Client: The target is a bacterial carboxymuconolactone decarboxylase-like domain-containing protein: MSTQQEKDLLNKTAQNRGYTLEMHRIMAIADIEWAQKYNAFIEATYTGQRTLDRKTKELLQIVVEAALRADKEQIQAHVRVALQEGATPQEILEALQAVIAPMGALAFRRGLQAWAAETGFEIPEE

The starting binder is a nanobody, numbered sequentially along its chain: EVQLVESGGGLVQPGGSLRLSCTASGMIIRIIMMGWYRQAPGNQRELAATITNKGSLNYADSVKGRFTISRDKNTVYLQMNSLKPEDTAVYYCHLFALSSSRKLNDYWGQGTQVTVSS

How does it sit?

Consultant: All structures and binding effects here are computed, with nothing synthesized or tested. The binder's CDR3 loop covers target Thr88, Pro89, Gln90 and Trp115. CDR1 and CDR2 meet the target's 119–121 stretch, and CDR2 also reaches target Gln84. From the framework, binder Tyr37 and Arg45 hydrogen-bond to the target's backbone, and Arg45 forms a salt bridge with target Glu91. Each step edits the baseline, the best binder so far.

Client: Tyr59 in CDR2 only grazes target Gln84. Does binding get worse or better with Tyr59Val?

Consultant: Much worse, the predictions say. No reliable pose emerges, which the loss of so faint a contact doesn't explain.

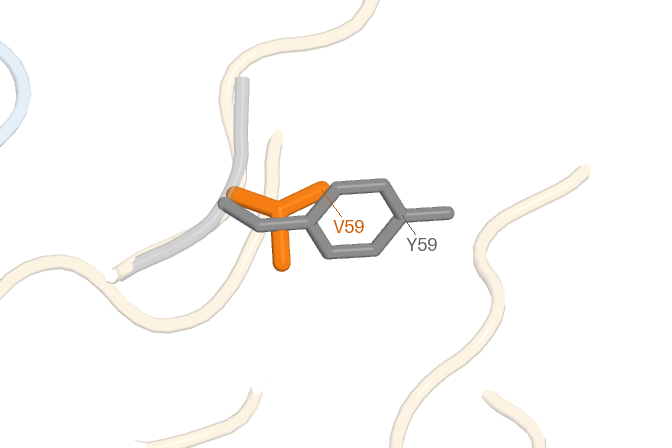
Tyr59Val laid onto the earlier pose, with the old side chain gray, the new orange, and no target residue (blue elsewhere) close enough to draw. Each close-up shows one of several predicted models, with close polar atoms joined by dashes; a bond that most other predictions lack is treated as absent in the text.

Client: Asp106 in CDR3 hydrogen-bonds to target Thr88 and rests against it and Gln90. Does Asp106Val weaken the interaction?

Consultant: Yes, it is predicted to weaken greatly, leaving no dependable pose. Valine's side chain cannot accept that hydrogen bond, which may be why.

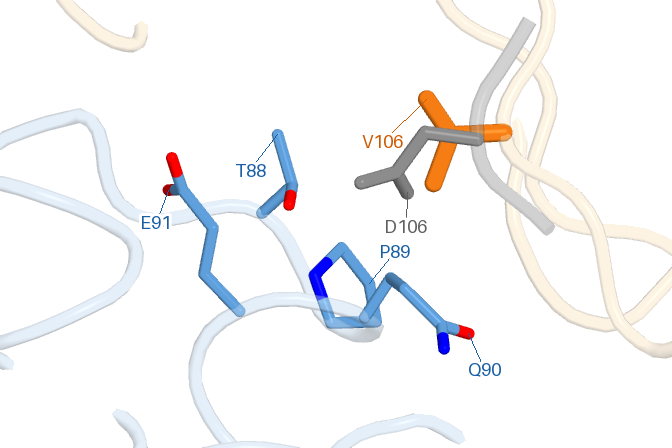
Asp106Val beside target Thr88, Pro89, Gln90 and Glu91.

Client: Phe96 in CDR3 lies against target Pro89, Gln90 and Trp115. What is the impact of Phe96Tyr?

Consultant: Predicted binding strength increases, and this becomes the baseline. Tyrosine keeps all three contacts and hydrogen-bonds to target Gln90, while binder Tyr59 gains a backbone bond to target Gln84. The retained ring probably preserves the fit; whether either bond explains the gain is uncertain.

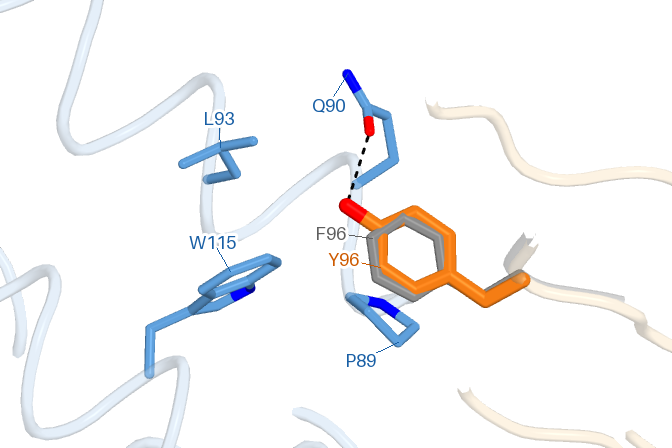
Phe96Tyr among target Pro89, Gln90, Leu93 and Trp115.

Client: Asn53 in CDR2 brushes target Gly120 and Glu122, and Asp106 bonds to target Thr88. Does Asn53Arg/Asp106Trp outperform the baseline?

Consultant: No, it underperforms badly in the predictions, with no trustworthy pose. Losing the aspartate is a plausible cause, but the edits can't be separated.

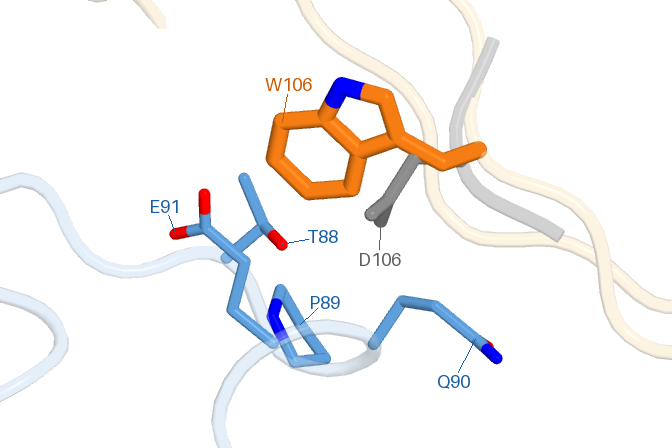
Asp106Trp beside target Thr88, Pro89 and Gln90.

Client: In CDR1, Arg30 touches target Pro124 and Ile32 touches target Phe121. Would Arg30Trp/Ile32Gln make a stronger or weaker binder?

Consultant: Weaker, as modelled. Both contacts persist, the tryptophan reaches target Glu122, and the glutamine bonds to that residue's backbone. However, binder Lys54 loses its salt bridge to Glu122, and binder Thr52 leaves target Thr119. Those losses may outweigh the gains.

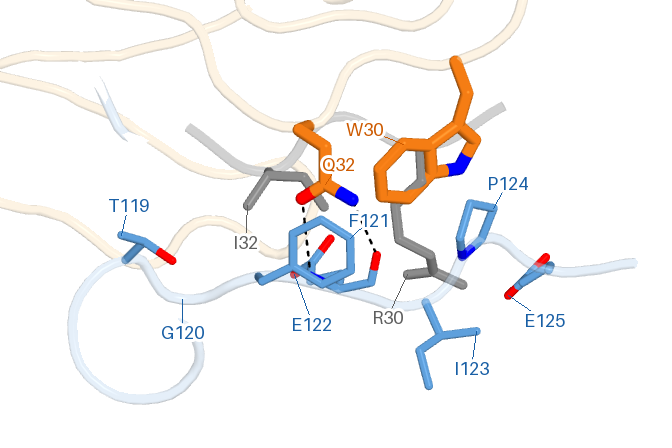
Arg30Trp/Ile32Gln along target Thr119 through Glu125.

Client: Ile29 in CDR1 has no lasting target contact, and Tyr59 bonds to target Gln84 through its backbone. Does Ile29Leu/Tyr59Thr favour binding or disfavour it?

Consultant: The predictions favour it, so both edits join the baseline. Leucine stays off the target and threonine keeps the backbone bond. The contacts don't explain the gain, and neither edit can be credited alone.

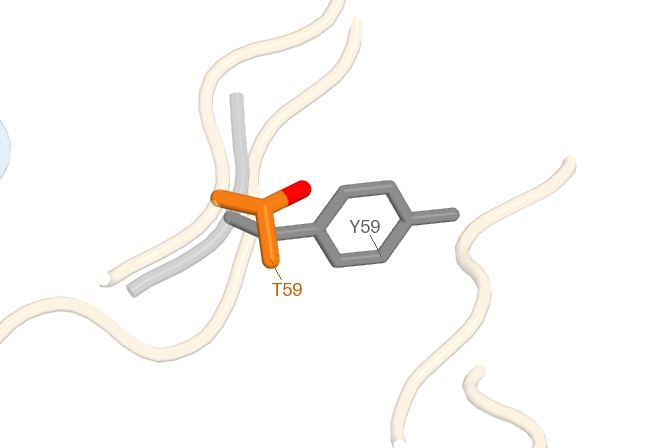
Tyr59Thr, with no target residue near enough to draw.

Client: Tyr96 contacts target Pro89, Gln90 and Trp115, bonding to Gln90. Is binding worse or better with Tyr96Asn?

Consultant: Far worse, by prediction. Asparagine keeps the bond and the Pro89 contact but no longer packs against Gln90 or Trp115. Farther off, binder Leu47 loses its contact with target Leu83. A hydrogen bond apparently cannot replace the ring's broad surface.

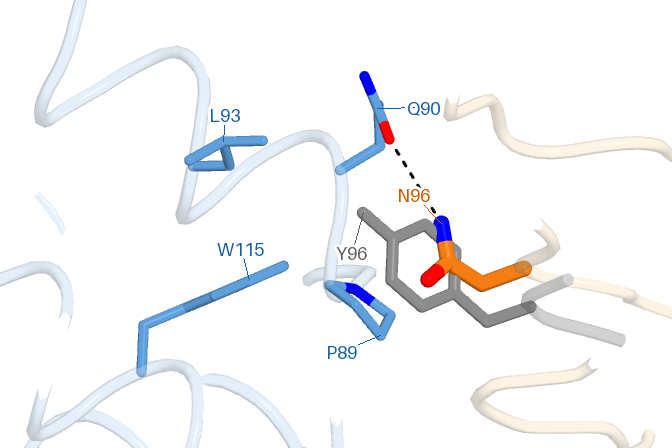
Tyr96Asn among target Pro89, Gln90 and Trp115.

Client: Ile32 rests on target Gly120 and Phe121. Does Ile32Leu weaken the interaction?

Consultant: No, the computed interaction is essentially unaffected, and the baseline stands. Leucine touches the same pair, suggesting that isoleucine's exact shape matters little.

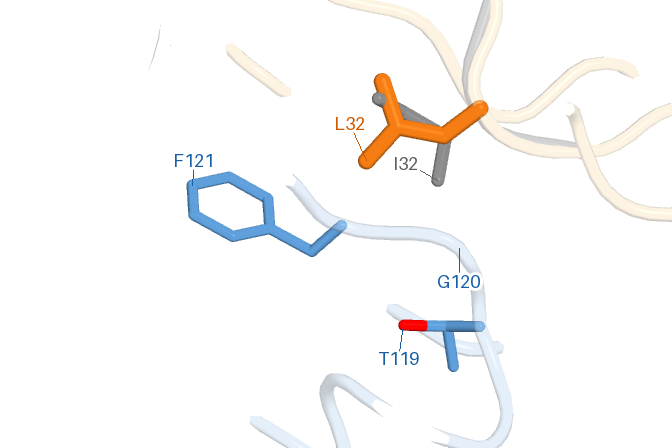
Ile32Leu beside target Thr119, Gly120 and Phe121.

Client: Asp106 sits against target Thr88 and bonds to it. What does Asp106Gly do to binding strength?

Consultant: Predicted strength decreases sharply. Glycine makes no lasting contact, and binder His94 shifts from target Pro89 to Thr88. Since glycine adds no bulk, the missing aspartate, or a looser loop, is a likelier cause than crowding.

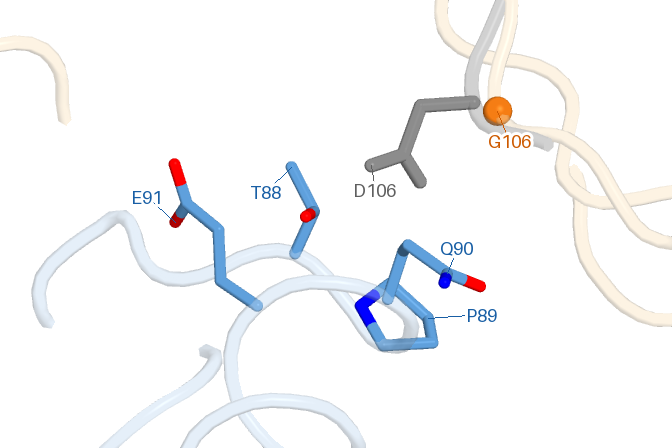
Asp106Gly beside target Thr88, Pro89 and Gln90.

Client: Asn58 in CDR2 touches and hydrogen-bonds to both target Gln84 and Arg80, the latter at its backbone. Leu104 in CDR3 touches target Phe121. Does Asn58Ser/Leu104Phe outperform the baseline?

Consultant: No, it is expected to underperform by a wide margin. Phenylalanine keeps the Phe121 contact, but serine hardly reaches Gln84. It may be too short for asparagine's two bonds, though either edit could contribute.

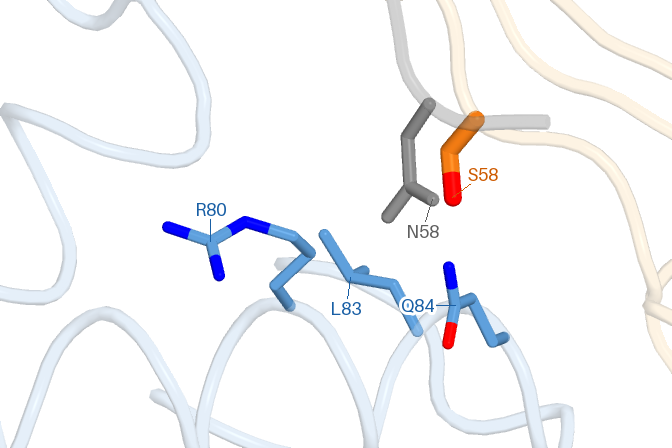
Asn58Ser beside target Arg80, Leu83 and Gln84.

Client: Leu104 leans on target Phe121. Would Leu104Arg alone give a stronger or weaker binder?

Consultant: Weaker, in the model. Arginine finds no stable partner, and binder Asp106 stops packing against target Thr88. A flexible, charged side chain probably suits the phenyl ring less well than leucine does.

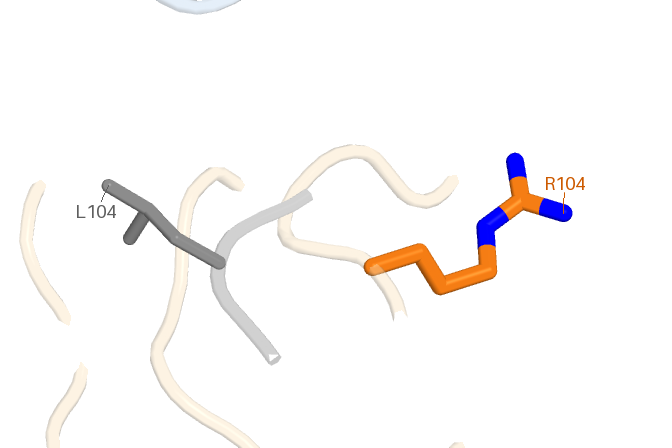
Leu104Arg, with the old binder laid onto the new pose and no target residue near enough to draw.

Client: Does Asp106His, replacing the residue bonded to target Thr88, favour binding or disfavour it?

Consultant: The predictions disfavour it heavily, and no credible pose appears. Histidine can hydrogen-bond, so polarity alone seems insufficient; aspartate's compact shape or negative charge may be needed.

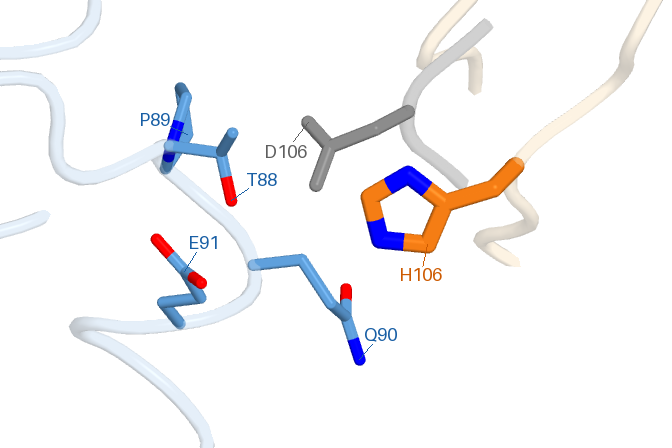
Asp106His beside target Thr88, Pro89 and Gln90.

Client: His94, at the base of CDR3, touches target Pro89. Does binding get worse or better with His94Val?

Consultant: Much worse, as computed. Valine loses touch with the target, and binder Asn58 loses its bond to target Arg80. The shorter side chain probably leaves a gap over the proline, unsettling the wider interface.

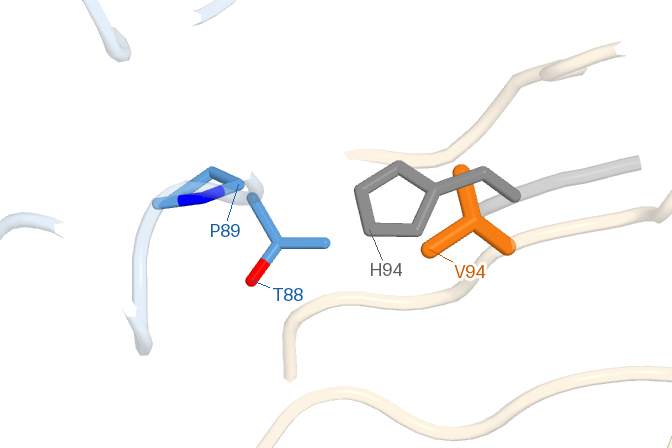
His94Val beside target Thr88 and Pro89.

Client: Asn58 bridges target Arg80 and Gln84. Does Asn58Lys weaken the interaction?

Consultant: Yes, the modelled interaction weakens severely. Lysine abandons both for a salt bridge with target Glu118. That seems a poor trade for an amide that can both donate and accept hydrogen bonds.

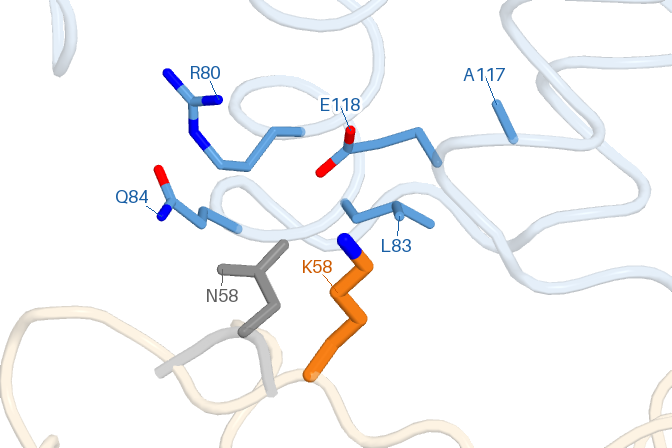
Asn58Lys with target Arg80, Gln84 and Glu118.

Client: Ile32 covers target Gly120 and Phe121. What is the impact of Ile32Asn?

Consultant: Predicted binding strength increases, making this the baseline. Asparagine touches only Gly120, while binder Asn53 settles against that glycine and binder Asp106 against target Gln90. A small polar residue may suit this loop's backbone, but the contacts leave the cause unclear.

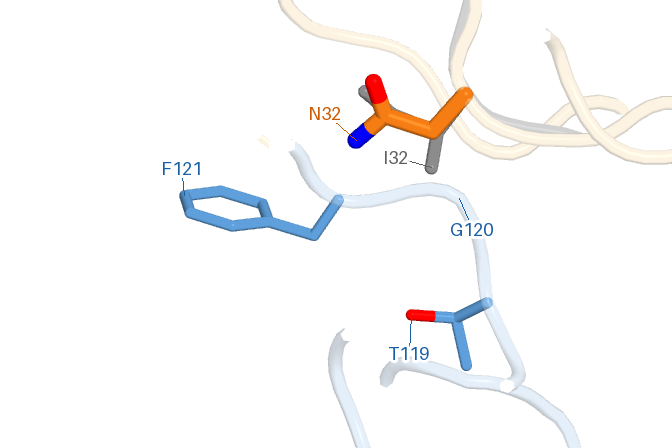
Ile32Asn beside target Thr119, Gly120 and Phe121.

Client: Asn53 now bonds to target Gly120's backbone, and Asp106 holds target Thr88 and Gln90. Does Asn53Asp/Asp106Ala outperform the baseline?

Consultant: No, it is predicted to fall far short, without a settled pose. The loss of Asp106 could suffice, judging by earlier steps, so Asn53Asp's own effect is unknown.

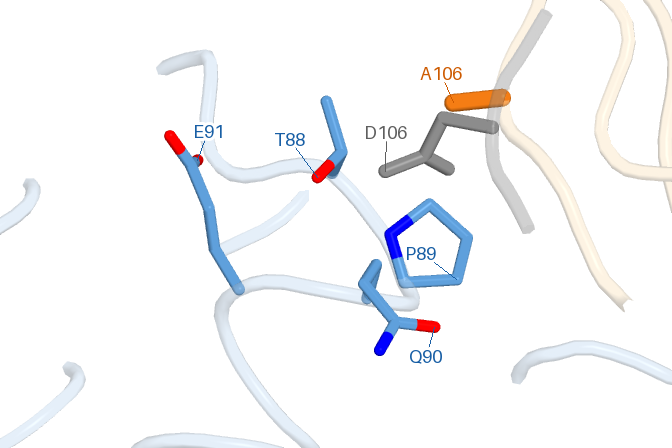
Asp106Ala beside target Thr88, Pro89 and Gln90.

Client: Tyr96 still meets target Pro89, Gln90 and Trp115. Would reverting it with Tyr96Phe give a stronger or weaker binder?

Consultant: Neither; the prediction is comparable, so tyrosine stays. Phenylalanine loses Gln90 but keeps Pro89 and Trp115 and adds target Thr119, while binder Asp106 bonds to Gln90's backbone. In this setting the ring appears to matter more than the hydroxyl.

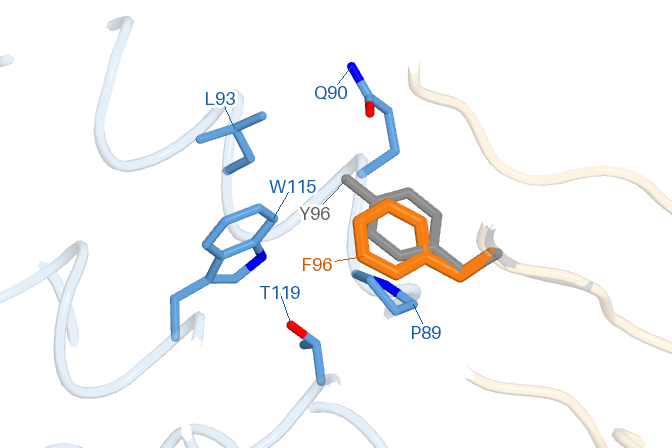
Tyr96Phe among target Pro89, Gln90, Trp115 and Thr119.

Client: His94 rests on target Pro89, and Leu104 on target Phe121. Does His94Val/Leu104Ile favour binding or disfavour it?

Consultant: The model disfavours it strongly. Isoleucine keeps Phe121, but valine again sits clear of the target, and binder Tyr96 loses its bond to target Gln90. His94Val was very costly alone, so it probably accounts for this.

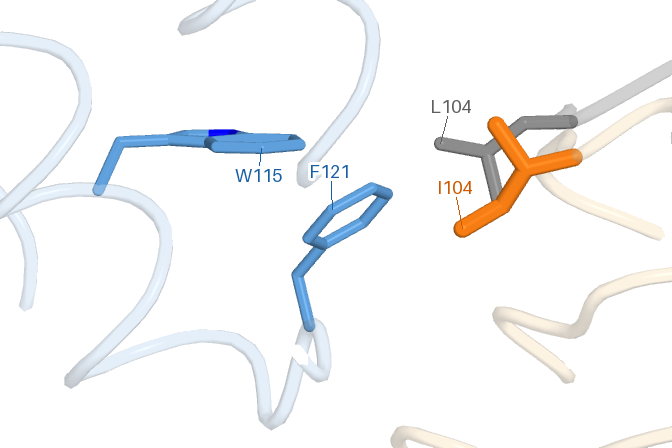
Leu104Ile with target Trp115 and Phe121.

Client: Which design is best overall?

Consultant: The one carrying Ile29Leu/Ile32Asn/Tyr59Thr/Phe96Tyr, predicted to bind far better than the start, with moderate confidence in its interface: EVQLVESGGGLVQPGGSLRLSCTASGMILRINMMGWYRQAPGNQRELAATITNKGSLNTADSVKGRFTISRDKNTVYLQMNSLKPEDTAVYYCHLYALSSSRKLNDYWGQGTQVTVSS

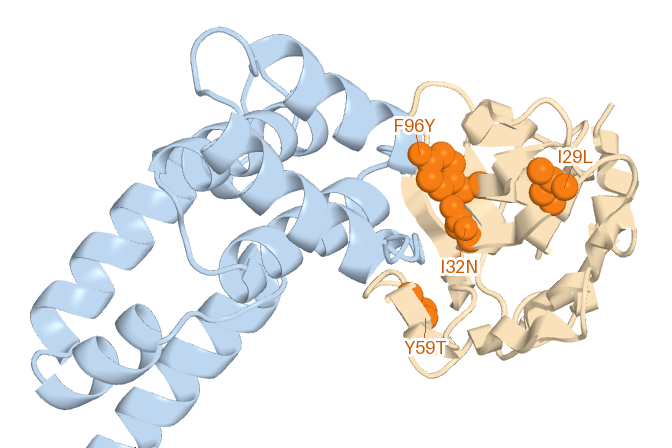
The final complex, with the target pale blue, the binder pale orange and the changed side chains as orange spheres.

Client: What does this target want from a binder?

Consultant: The predictions favour a CDR3 fitted closely to target Thr88, Pro89 and Gln90: aspartate at binder position 106, histidine at 94, and an aromatic ring at 96 that also reaches target Trp115. They favour asparagine at binder 58, bridging target Arg80 and Gln84, and leucine over arginine at 104, facing target Phe121. Binder 32 accepts leucine or isoleucine but does better with asparagine. Framework Tyr37, Gln44, Arg45, Leu47 and Trp108 also line the interface, though no step probes them.

The predictions argue against replacing Asp106, shrinking the rings at 94 or 96, or trading Asn58's bonds for a salt bridge. They also warn against valine at binder 59, although the final design carries the similarly shaped threonine there.